Mutating a minibinder against a Hanstruepera lipocalin-like protein

The target is a lipocalin-like domain-containing protein from Hanstruepera.

Target sequence: MKVLLSLFFTFVVISAYSQNIAIEGTYEFKLATSNAVIEDILILNADGTFTFHEYDKHEGGVPPERNTFGKGKWKLENQIVTFLVSESDIVEKYTLDFNNSKARFIVKSPRDKSDKVVPTSLKFFKSDVFWIVKRNFIKK

Starting binder sequence: QEMSEPQQLLYIHRMIRDYGEGTASKEEIDKAYAMAKRLAKNAEDPFAKSLAKDYVEIIEELYAQ

Backbone model:
């Protein structure tokens, strides 16, 4: 019986650990109307890499559709994600230089027992890609 | 017809990018700036008002460089 209780405690610890480290994943910002769309997909991979894609469709635009891409690495420190982009990351379609861009990782505190909904998100507050600043990406 | 608040926000976003990339005129970004300021003050949807305030700040940064 002691082995079963030990395994149960180990399982509980692993579960709590998992709940506190889930920053990796797909994040989205989307704004759409009948004649225009902006859809941003930011993917943070567990291997420390990221990709970014903006789809921009605007009926009557020049051009009417645009796809813009970025990639590189990310680091999390004190609830701040720093993006790192090297010269080798600027290649082919990947033209956006997010180097030294910063976003705040927003998550409901584990200590907050209220029914308040706090969506997990990344909110940019610094970037040389000036149009990303203040944009809030909701985790899918 | 009058542009909806989301249509105005999408226009402003595109003008911000195009001006920063050199494919929009000064007149185009000035129009977007005026539109963003009106939305930041008057928009009915709180999300639209907040985003418009962000766009005002972005455009002012562009003007300052």
């Amino acid at each position: 019986m002691k082995v079963l209780l030990s395994l149960f405690f180990t399982f509980v610890v692993i579960s709590a650990y998992s709940q506190n480290i889930a920053i990796e994943g797909t994040y989205e910002f989307k704004l759409a109307t009948s004649n225009a769309v902006i859809e941003d997909i930011l993917i943070l991979n567990a291997d420390g890499t990221f990709t970014f894609h903006e789809y921009d469709k605007h009926e009557g635009g020049v051009p009417p559709e645009r796809n813009t891409f970025g990639k590189g690495k990310w680091k999390l420190e004190n609830q701040i994600v720093t993006f790192l982009v090297s010269e080798s990351d600027i290649v082919e379609k990947y033209t956006l230089d997010f180097n030294n861009s910063k976003a705040r990782f927003i998550v409901k505190s584990p200590r907050d027992k209220s029914d308040k909904v706090v969506p997990t998100s990344l909110k940019f507050f610094k970037s040389d890609v000036f149009w990303i600043v203040k944009r809030n990406f909701i985790k899918k | 017809q009058e542009m909806s608040e989301p249509q105005q926000l999408l226009y402003i976003h595109r003008m911000i990018r195009d001006y920063g990339e050199g494919t929009a005129s000064k007149e185009e970004i000035d129009k977007a700036y005026a539109m963003a300021k009106r939305l930041a003050k008057n928009a009915e949807d709180p999300f639209a008002k907040s985003l418009a305030k962000d766009y005002v700040e972005i455009i002012e940064e562009l003007y300052a460089q």

All structures and binding outcomes here are computed predictions, not measurements.

1. How would you characterise the effect of mutating binder Arg14 to Leu and Glu21 to Gln? Predicted binding is impaired, so the starting design stays. In the binder's first helix, Arg14 forms a salt bridge with target Asp56 and rests against His58, while Glu21 has no lasting contact. The variant cannot be placed reliably on the target. Leucine's inability to pair with an acid is a plausible cause, though the two mutations are not separated.

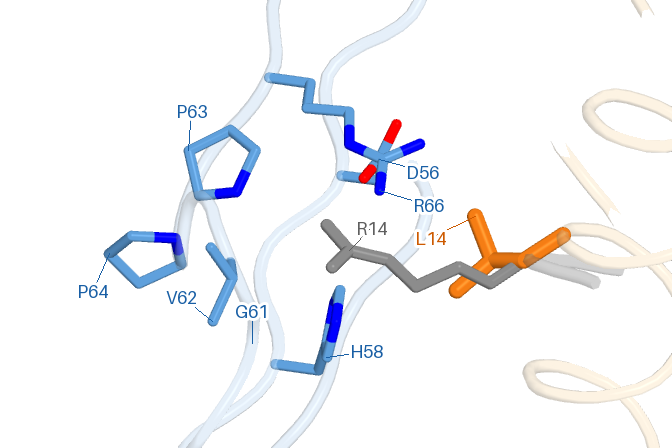
Binder Arg14 to Leu near target Asp56, His58 and Arg66, with the old side chain gray, the new one orange and target residues blue. In every panel, a dashed line is a polar contact in that particular model; the text follows the consensus of the predictions, so the two can differ.

2. Binder Leu10 to Ile: keep or toss, binding-wise? Keep; predicted binding improves greatly, making this the best design so far. Both side chains meet target Leu31, Ala36 and Ile38, but isoleucine trades Ala32 and Thr33 for Val37 and His58. Binder Pro6 also gains contact with target Leu31 and Thr33, and binder Tyr11 with target His58. Isoleucine branches closer to the backbone, a shape that may seat the first helix better on these largely nonpolar strand residues.

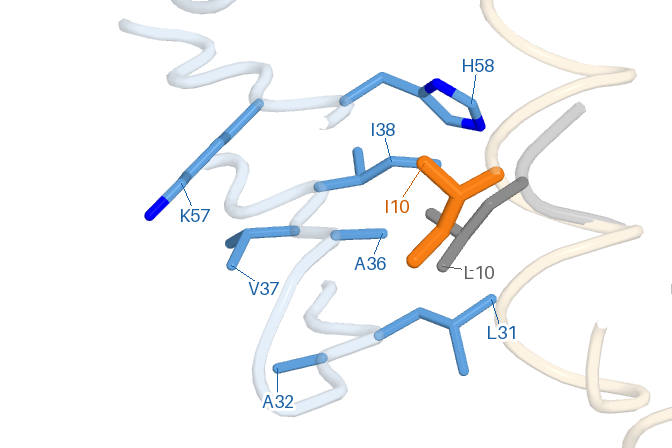
Binder Leu10 to Ile among target Leu31, Ala36, Val37, Ile38 and His58.

3. If the binder carried Phe47 to Tyr, would its binding get stronger? No, it is expected to stay about the same, and Phe47 remains. This third-helix residue lies against target Phe29, whereas tyrosine only grazes Phe29 and Leu31. Loosening this aromatic contact apparently costs little.

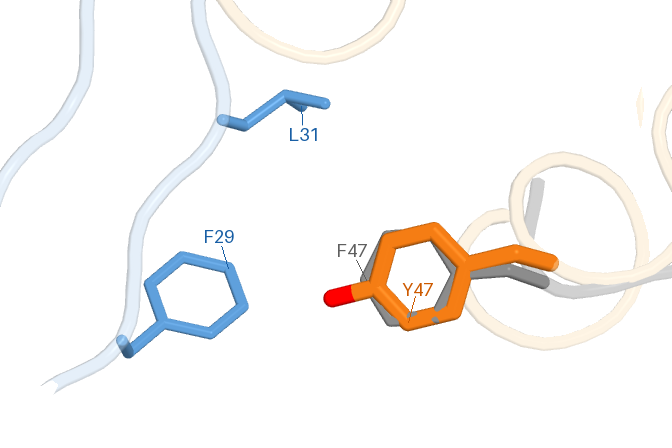
Binder Phe47 to Tyr beside target Phe29 and Leu31.

4. Would you keep or drop the variant with binder Pro6 to Met and Glu21 to Tyr? Keep it; modelled binding improves, and both mutations carry forward. Met6 touches target Leu31 and Thr33, as proline does. Where glutamate has no steady partner, Tyr21 lies against target Phe130 and Trp131 and hydrogen bonds to the latter. Among other shifts, binder Arg17 gains a salt bridge to target Asp56, while binder Tyr11 leaves target His58. The new aromatic cluster is an appealing explanation, but either mutation could contribute.

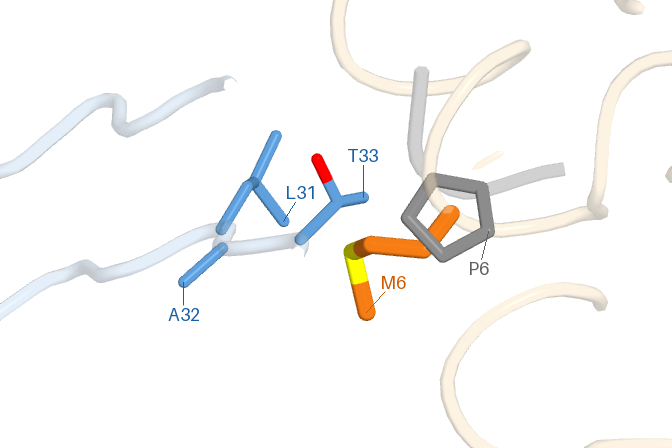
Binder Pro6 to Met beside target Leu31, Ala32 and Thr33.

5. Would the binder bind better or worse after Met6 to Thr, Leu9 to Tyr, His13 to Glu and Ile16 to Glu? Far worse, by prediction, so none is kept. Beforehand, binder Met6 and, faintly, Leu9 touch target Leu31; binder His13 hydrogen bonds to target Glu54 and Arg135; and binder Ile16 covers target Phe130 and Trp131. No dependable complex emerges for the variant. Putting carboxylates beside an acid and an aromatic patch is probably unfavorable, although the blame cannot be divided.

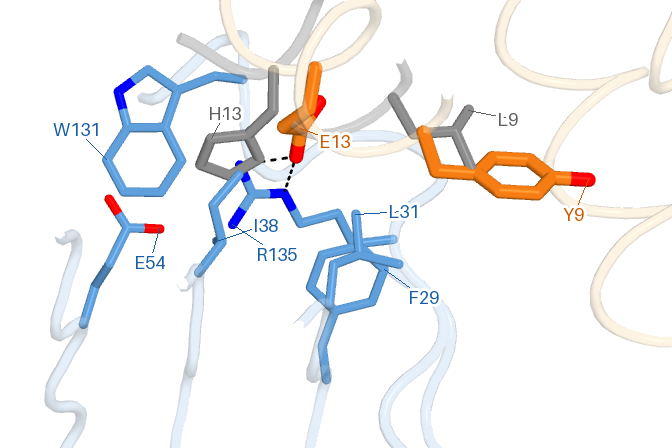
Binder His13 to Glu and Leu9 to Tyr near target Leu31, Ile38, Glu54 and Arg135.

6. What is the binding outcome of binder Ile10 to Arg, Arg14 to Asn, Arg17 to His and Asp18 to Glu? Computed binding is severely impaired, and the variant is discarded. Its position on the target is uncertain, leaving only the old contacts to reason from. Binder Ile10 occupies a nonpolar patch, while Arg14, Arg17 and Asp18 form salt bridges with the target's cluster of Glu54, Asp56 and Arg66. Adding a charge to that patch while disturbing the ion pairs may undo the first helix's fit.

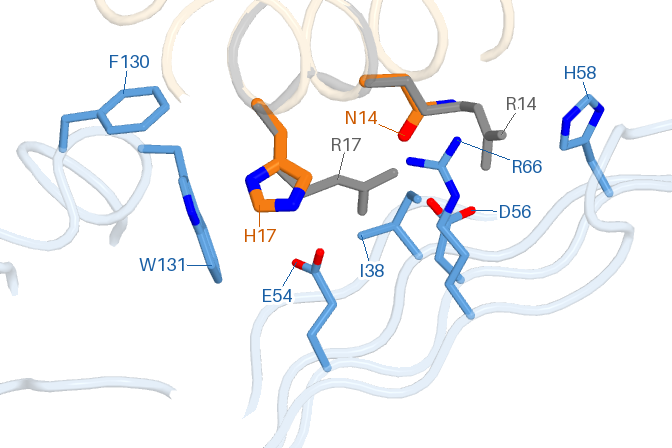
Binder Arg17 to His and Arg14 to Asn, overlaid on the earlier design's pose, near target Glu54, Asp56, His58 and Arg66.

7. If the binder carried His13 to Phe, Arg14 to Leu, Arg17 to Lys and Tyr21 to Arg, would it bind more strongly? No, binding is predicted to weaken sharply, so these are set aside. Phe13 touches more of the target but lacks histidine's hydrogen bonds, and Lys17 keeps arginine's partners. Leu14 loses the salt bridge to target Asp56. Arg21 gives up target Phe130 and Trp131 and sits near the like-charged Arg66. These last two mutations are plausible culprits, though neither is isolated.

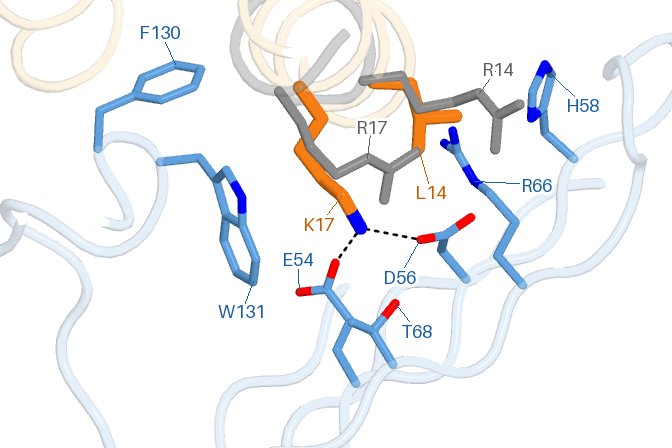
Binder Arg17 to Lys and Arg14 to Leu near target Glu54, Asp56, His58 and Trp131.

8. Would you keep the binder Ile58 to Leu variant or drop it? Either way; predicted binding hardly shifts, and the best design so far stands. This third-helix side chain moves from target Lys134 to neighboring Val133, apparently exchanging one contact for another of similar worth.

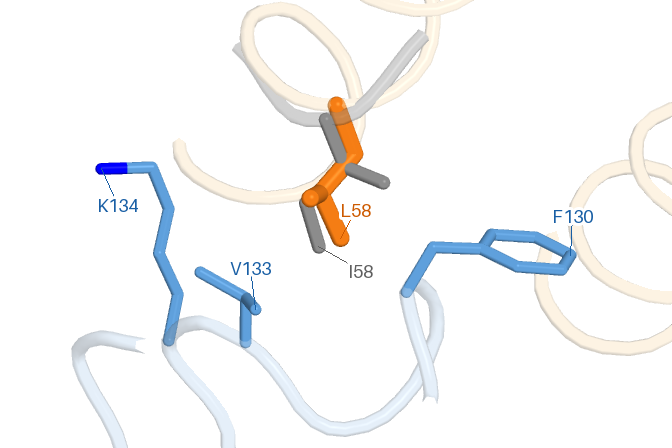
Binder Ile58 to Leu beside target Phe130, Val133 and Lys134.

9. Would the binder bind better or worse after Glu2 to His? Neither; it is expected to be similar, so Glu2 stays. The position lies in a loop at the binder's N terminus, where neither side chain steadily engages the target, which probably explains the indifference.

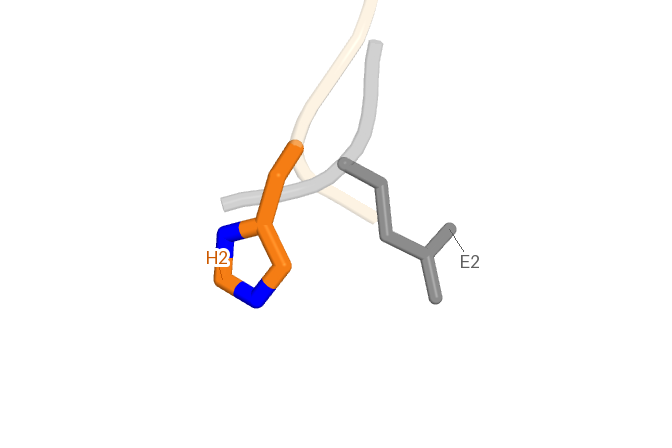
Binder Glu2 to His, with no target residue near enough to draw.

10. How would you characterise binding after binder His13 to Lys and Arg17 to Lys? It is predicted to be greatly impaired, and neither mutation is kept. Lys13 forms a salt bridge with target Glu54, but replaces a hydrogen bond to target Arg135 with a close approach of like charges. Lys17 keeps target Glu54 and Trp131 and hydrogen bonds to Thr68, but loses Asp56. Repulsion at binder position 13 may outweigh the new ion pair, although Lys17 could share responsibility.

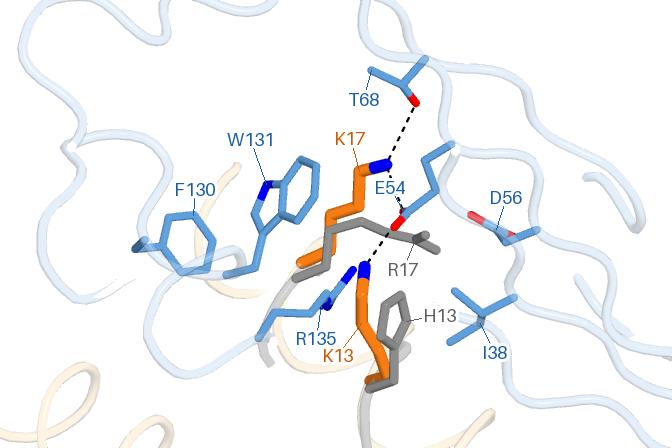
Binder Arg17 to Lys and His13 to Lys near target Glu54, Asp56, Thr68 and Arg135.

11. Binder Gln7 to Ser, Arg17 to Lys, Tyr55 to His and Leu62 to Ile: keep or toss? Toss; modelled binding worsens. Ser7 trades contact with target Thr33 for hydrogen bonding to His58, and binder His55 loses tyrosine's glancing contact with target Phe29 and Leu31. Binder Lys17 retains arginine's salt bridges, and Ile62 still meets target Phe130. These modest differences do not clearly explain the decline.

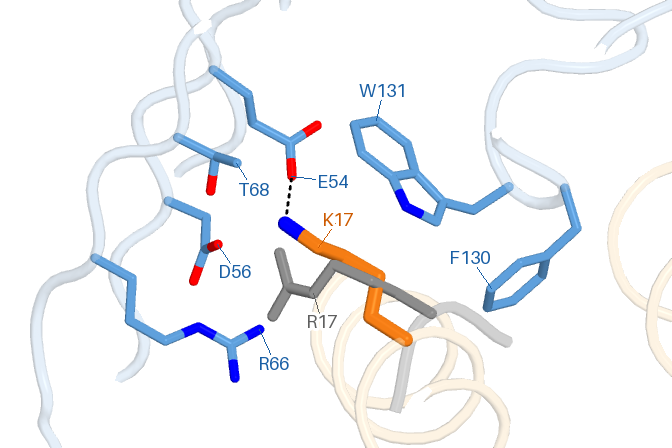
Binder Arg17 to Lys near target Glu54, Asp56, Arg66 and Trp131.

12. If the binder carried Asp54 to Val, would its binding get stronger? No, it is predicted to weaken instead, so Asp54 stays. From the third helix, the aspartate forms a salt bridge with target Lys123 and leans on Lys134. Valine preserves only the latter contact, and binder Glu57 also loses its packing against target Lys134. This single mutation suggests that a negative charge suits the space beside these lysines.

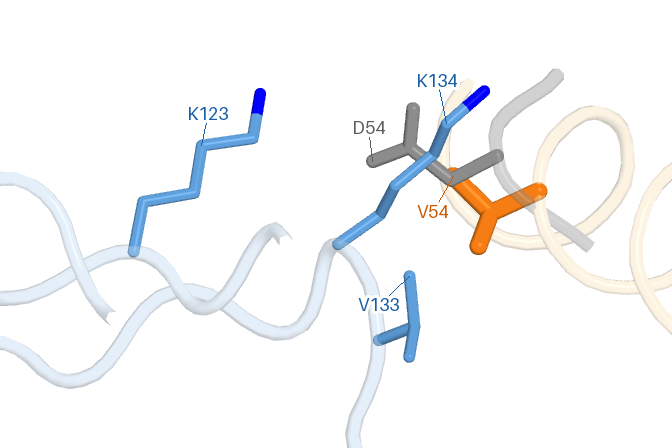
Binder Asp54 to Val beside target Lys123, Val133 and Lys134.

13. Would you keep or drop the variant with binder Arg17 to Met and Gly20 to Leu? Either way; computed binding is about the same, and neither carries forward. Met17 stays against target Trp131 but loses the salt bridges to Glu54 and Asp56. Binder Leu20 settles on target Phe130, which glycine scarcely reaches, while binder Tyr21 loses that ring. Gains and losses may cancel, or those salt bridges may be worth little overall.

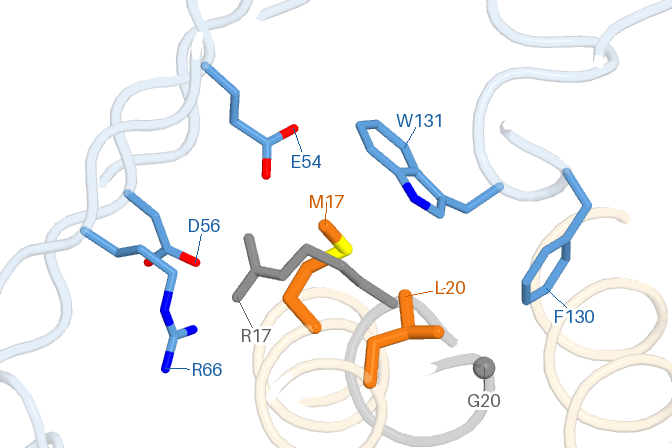
Binder Arg17 to Met and Gly20 to Leu near target Glu54, Asp56, Phe130 and Trp131.

14. Would the binder bind better or worse after Ile10 to Gln, Arg14 to Tyr, Asp54 to Tyr and Leu62 to Val? Much worse, according to the prediction, so the best design so far is unchanged. The variant has no trustworthy bound arrangement. It puts a polar group at the position facing target Leu31 and Ile38, removes charged partners of target Asp56 and Lys123, and shortens a side chain that meets target Phe130. Both contacting helices probably suffer.

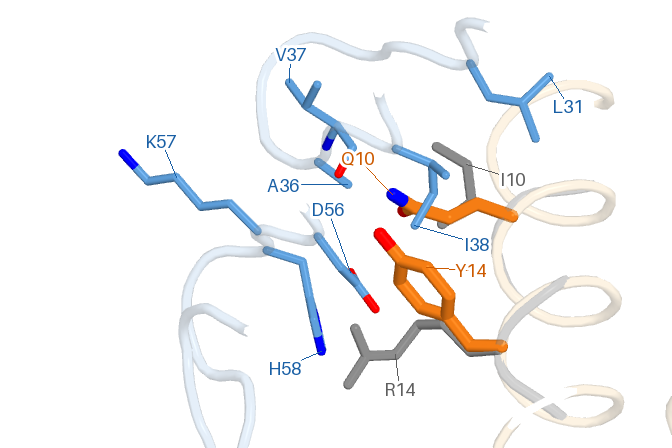
Binder Ile10 to Gln and Arg14 to Tyr, overlaid on the earlier design's pose, near target Leu31, Ile38, Asp56 and His58.

15. What is the binding outcome of binder Tyr21 to Glu and Asp54 to Asn? Predicted binding is impaired, and both are dropped. Glu21 forfeits tyrosine's contacts with target Phe130 and Trp131. Asn54 still touches target Lys134 but, being neutral, makes no salt bridge with Lys123. Both losses agree with earlier variants, though their shares are unknown.

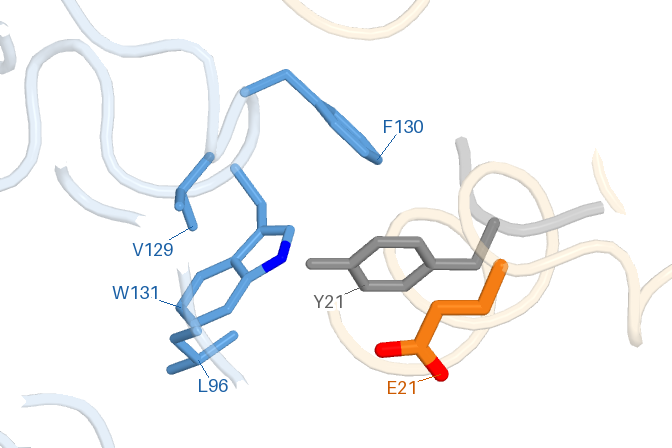
Binder Tyr21 to Glu near target Val129, Phe130 and Trp131.

16. Binder Arg17 to Leu: keep or toss, binding-wise? Either; modelled binding is essentially unaffected, and Arg17 stays. Like methionine, leucine keeps contact with target Trp131 and gives up the salt bridges to Glu54 and Asp56. It also removes a positive charge from beside target Arg66. That relief may offset the lost attraction, leaving nonpolar contact sufficient here.

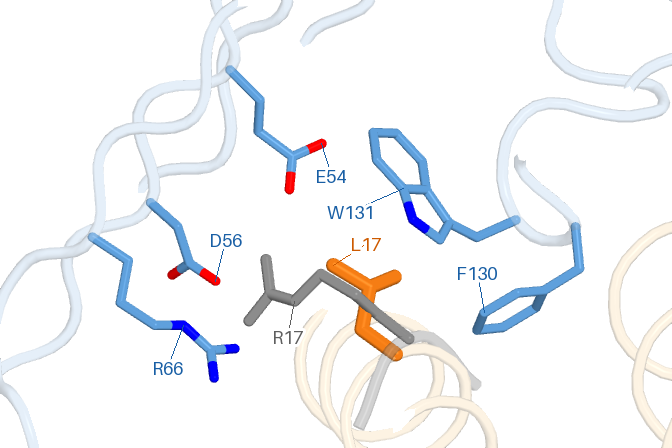
Binder Arg17 to Leu near target Glu54, Asp56, Arg66 and Trp131.

17. If the binder carried His13 to Ala, Thr23 to Gln, Arg38 to Asn and Ile58 to Leu, would its binding get stronger? Yes, it is predicted to, and all four are kept. Ala13 loses the hydrogen bonds to target Glu54 and Arg135 and only brushes the surface. Binder positions 23, in a loop, and 38, in the second helix, have no steady target contact before or after. Leu58 adds target Val133 to its contact with Lys134. Binder Leu9 and Tyr55 gain target Leu31 and Lys134 respectively, while losses include binder Asp18's salt bridge to target Arg66. Since Ile58 to Leu alone is neutral, a smaller residue 13 may help the helices settle, but no mutation can be credited separately.

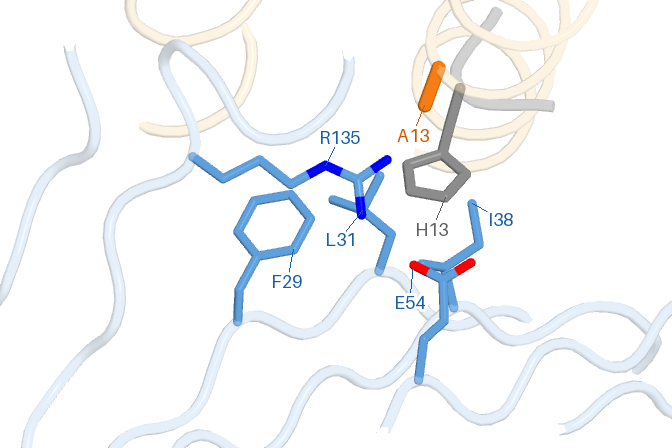
Binder His13 to Ala near target Leu31, Ile38, Glu54 and Arg135.

The best design overall, predicted to bind far better than the start, carries Pro6 to Met, Leu10 to Ile, His13 to Ala, Glu21 to Tyr, Thr23 to Gln, Arg38 to Asn and Ile58 to Leu. Its interface is modelled with confidence.

Final binder sequence: QEMSEMQQLIYIARMIRDYGYGQASKEEIDKAYAMAKNLAKNAEDPFAKSLAKDYVELIEELYAQ

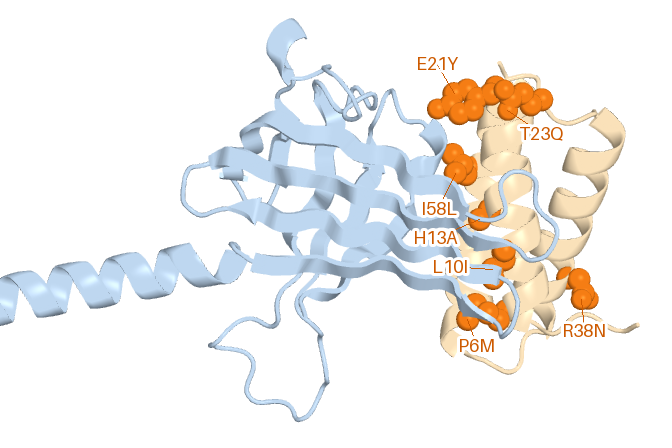
The final complex, with the target pale blue, the binder pale orange and side chains that differ from the start as orange spheres.

Against this target, the predictions favor a binder that covers two nonpolar patches and pairs with the charges beside them. On the target strands around Leu31, Ala32 and Ala36, they favor isoleucine at binder position 10, the clearest single gain, with Met6 and Leu9 alongside. On target Phe130 and Trp131, they favor nonpolar and aromatic side chains such as binder Ile16 and Tyr21. Binder position 54 does best with aspartate facing target Lys123, and position 14 appears to need arginine facing target Asp56, though it is never mutated alone.

Binder position 17 accepts arginine, leucine or, alongside Leu20, methionine, each touching target Trp131. Position 58 accepts isoleucine or leucine, and position 13 can be small. The predictions disfavor removing the acid at position 54. They also disfavor combinations that put polar or charged residues at binder positions 10 or 16, charges at 13 or 21, phenylalanine at 13 or lysine at 17.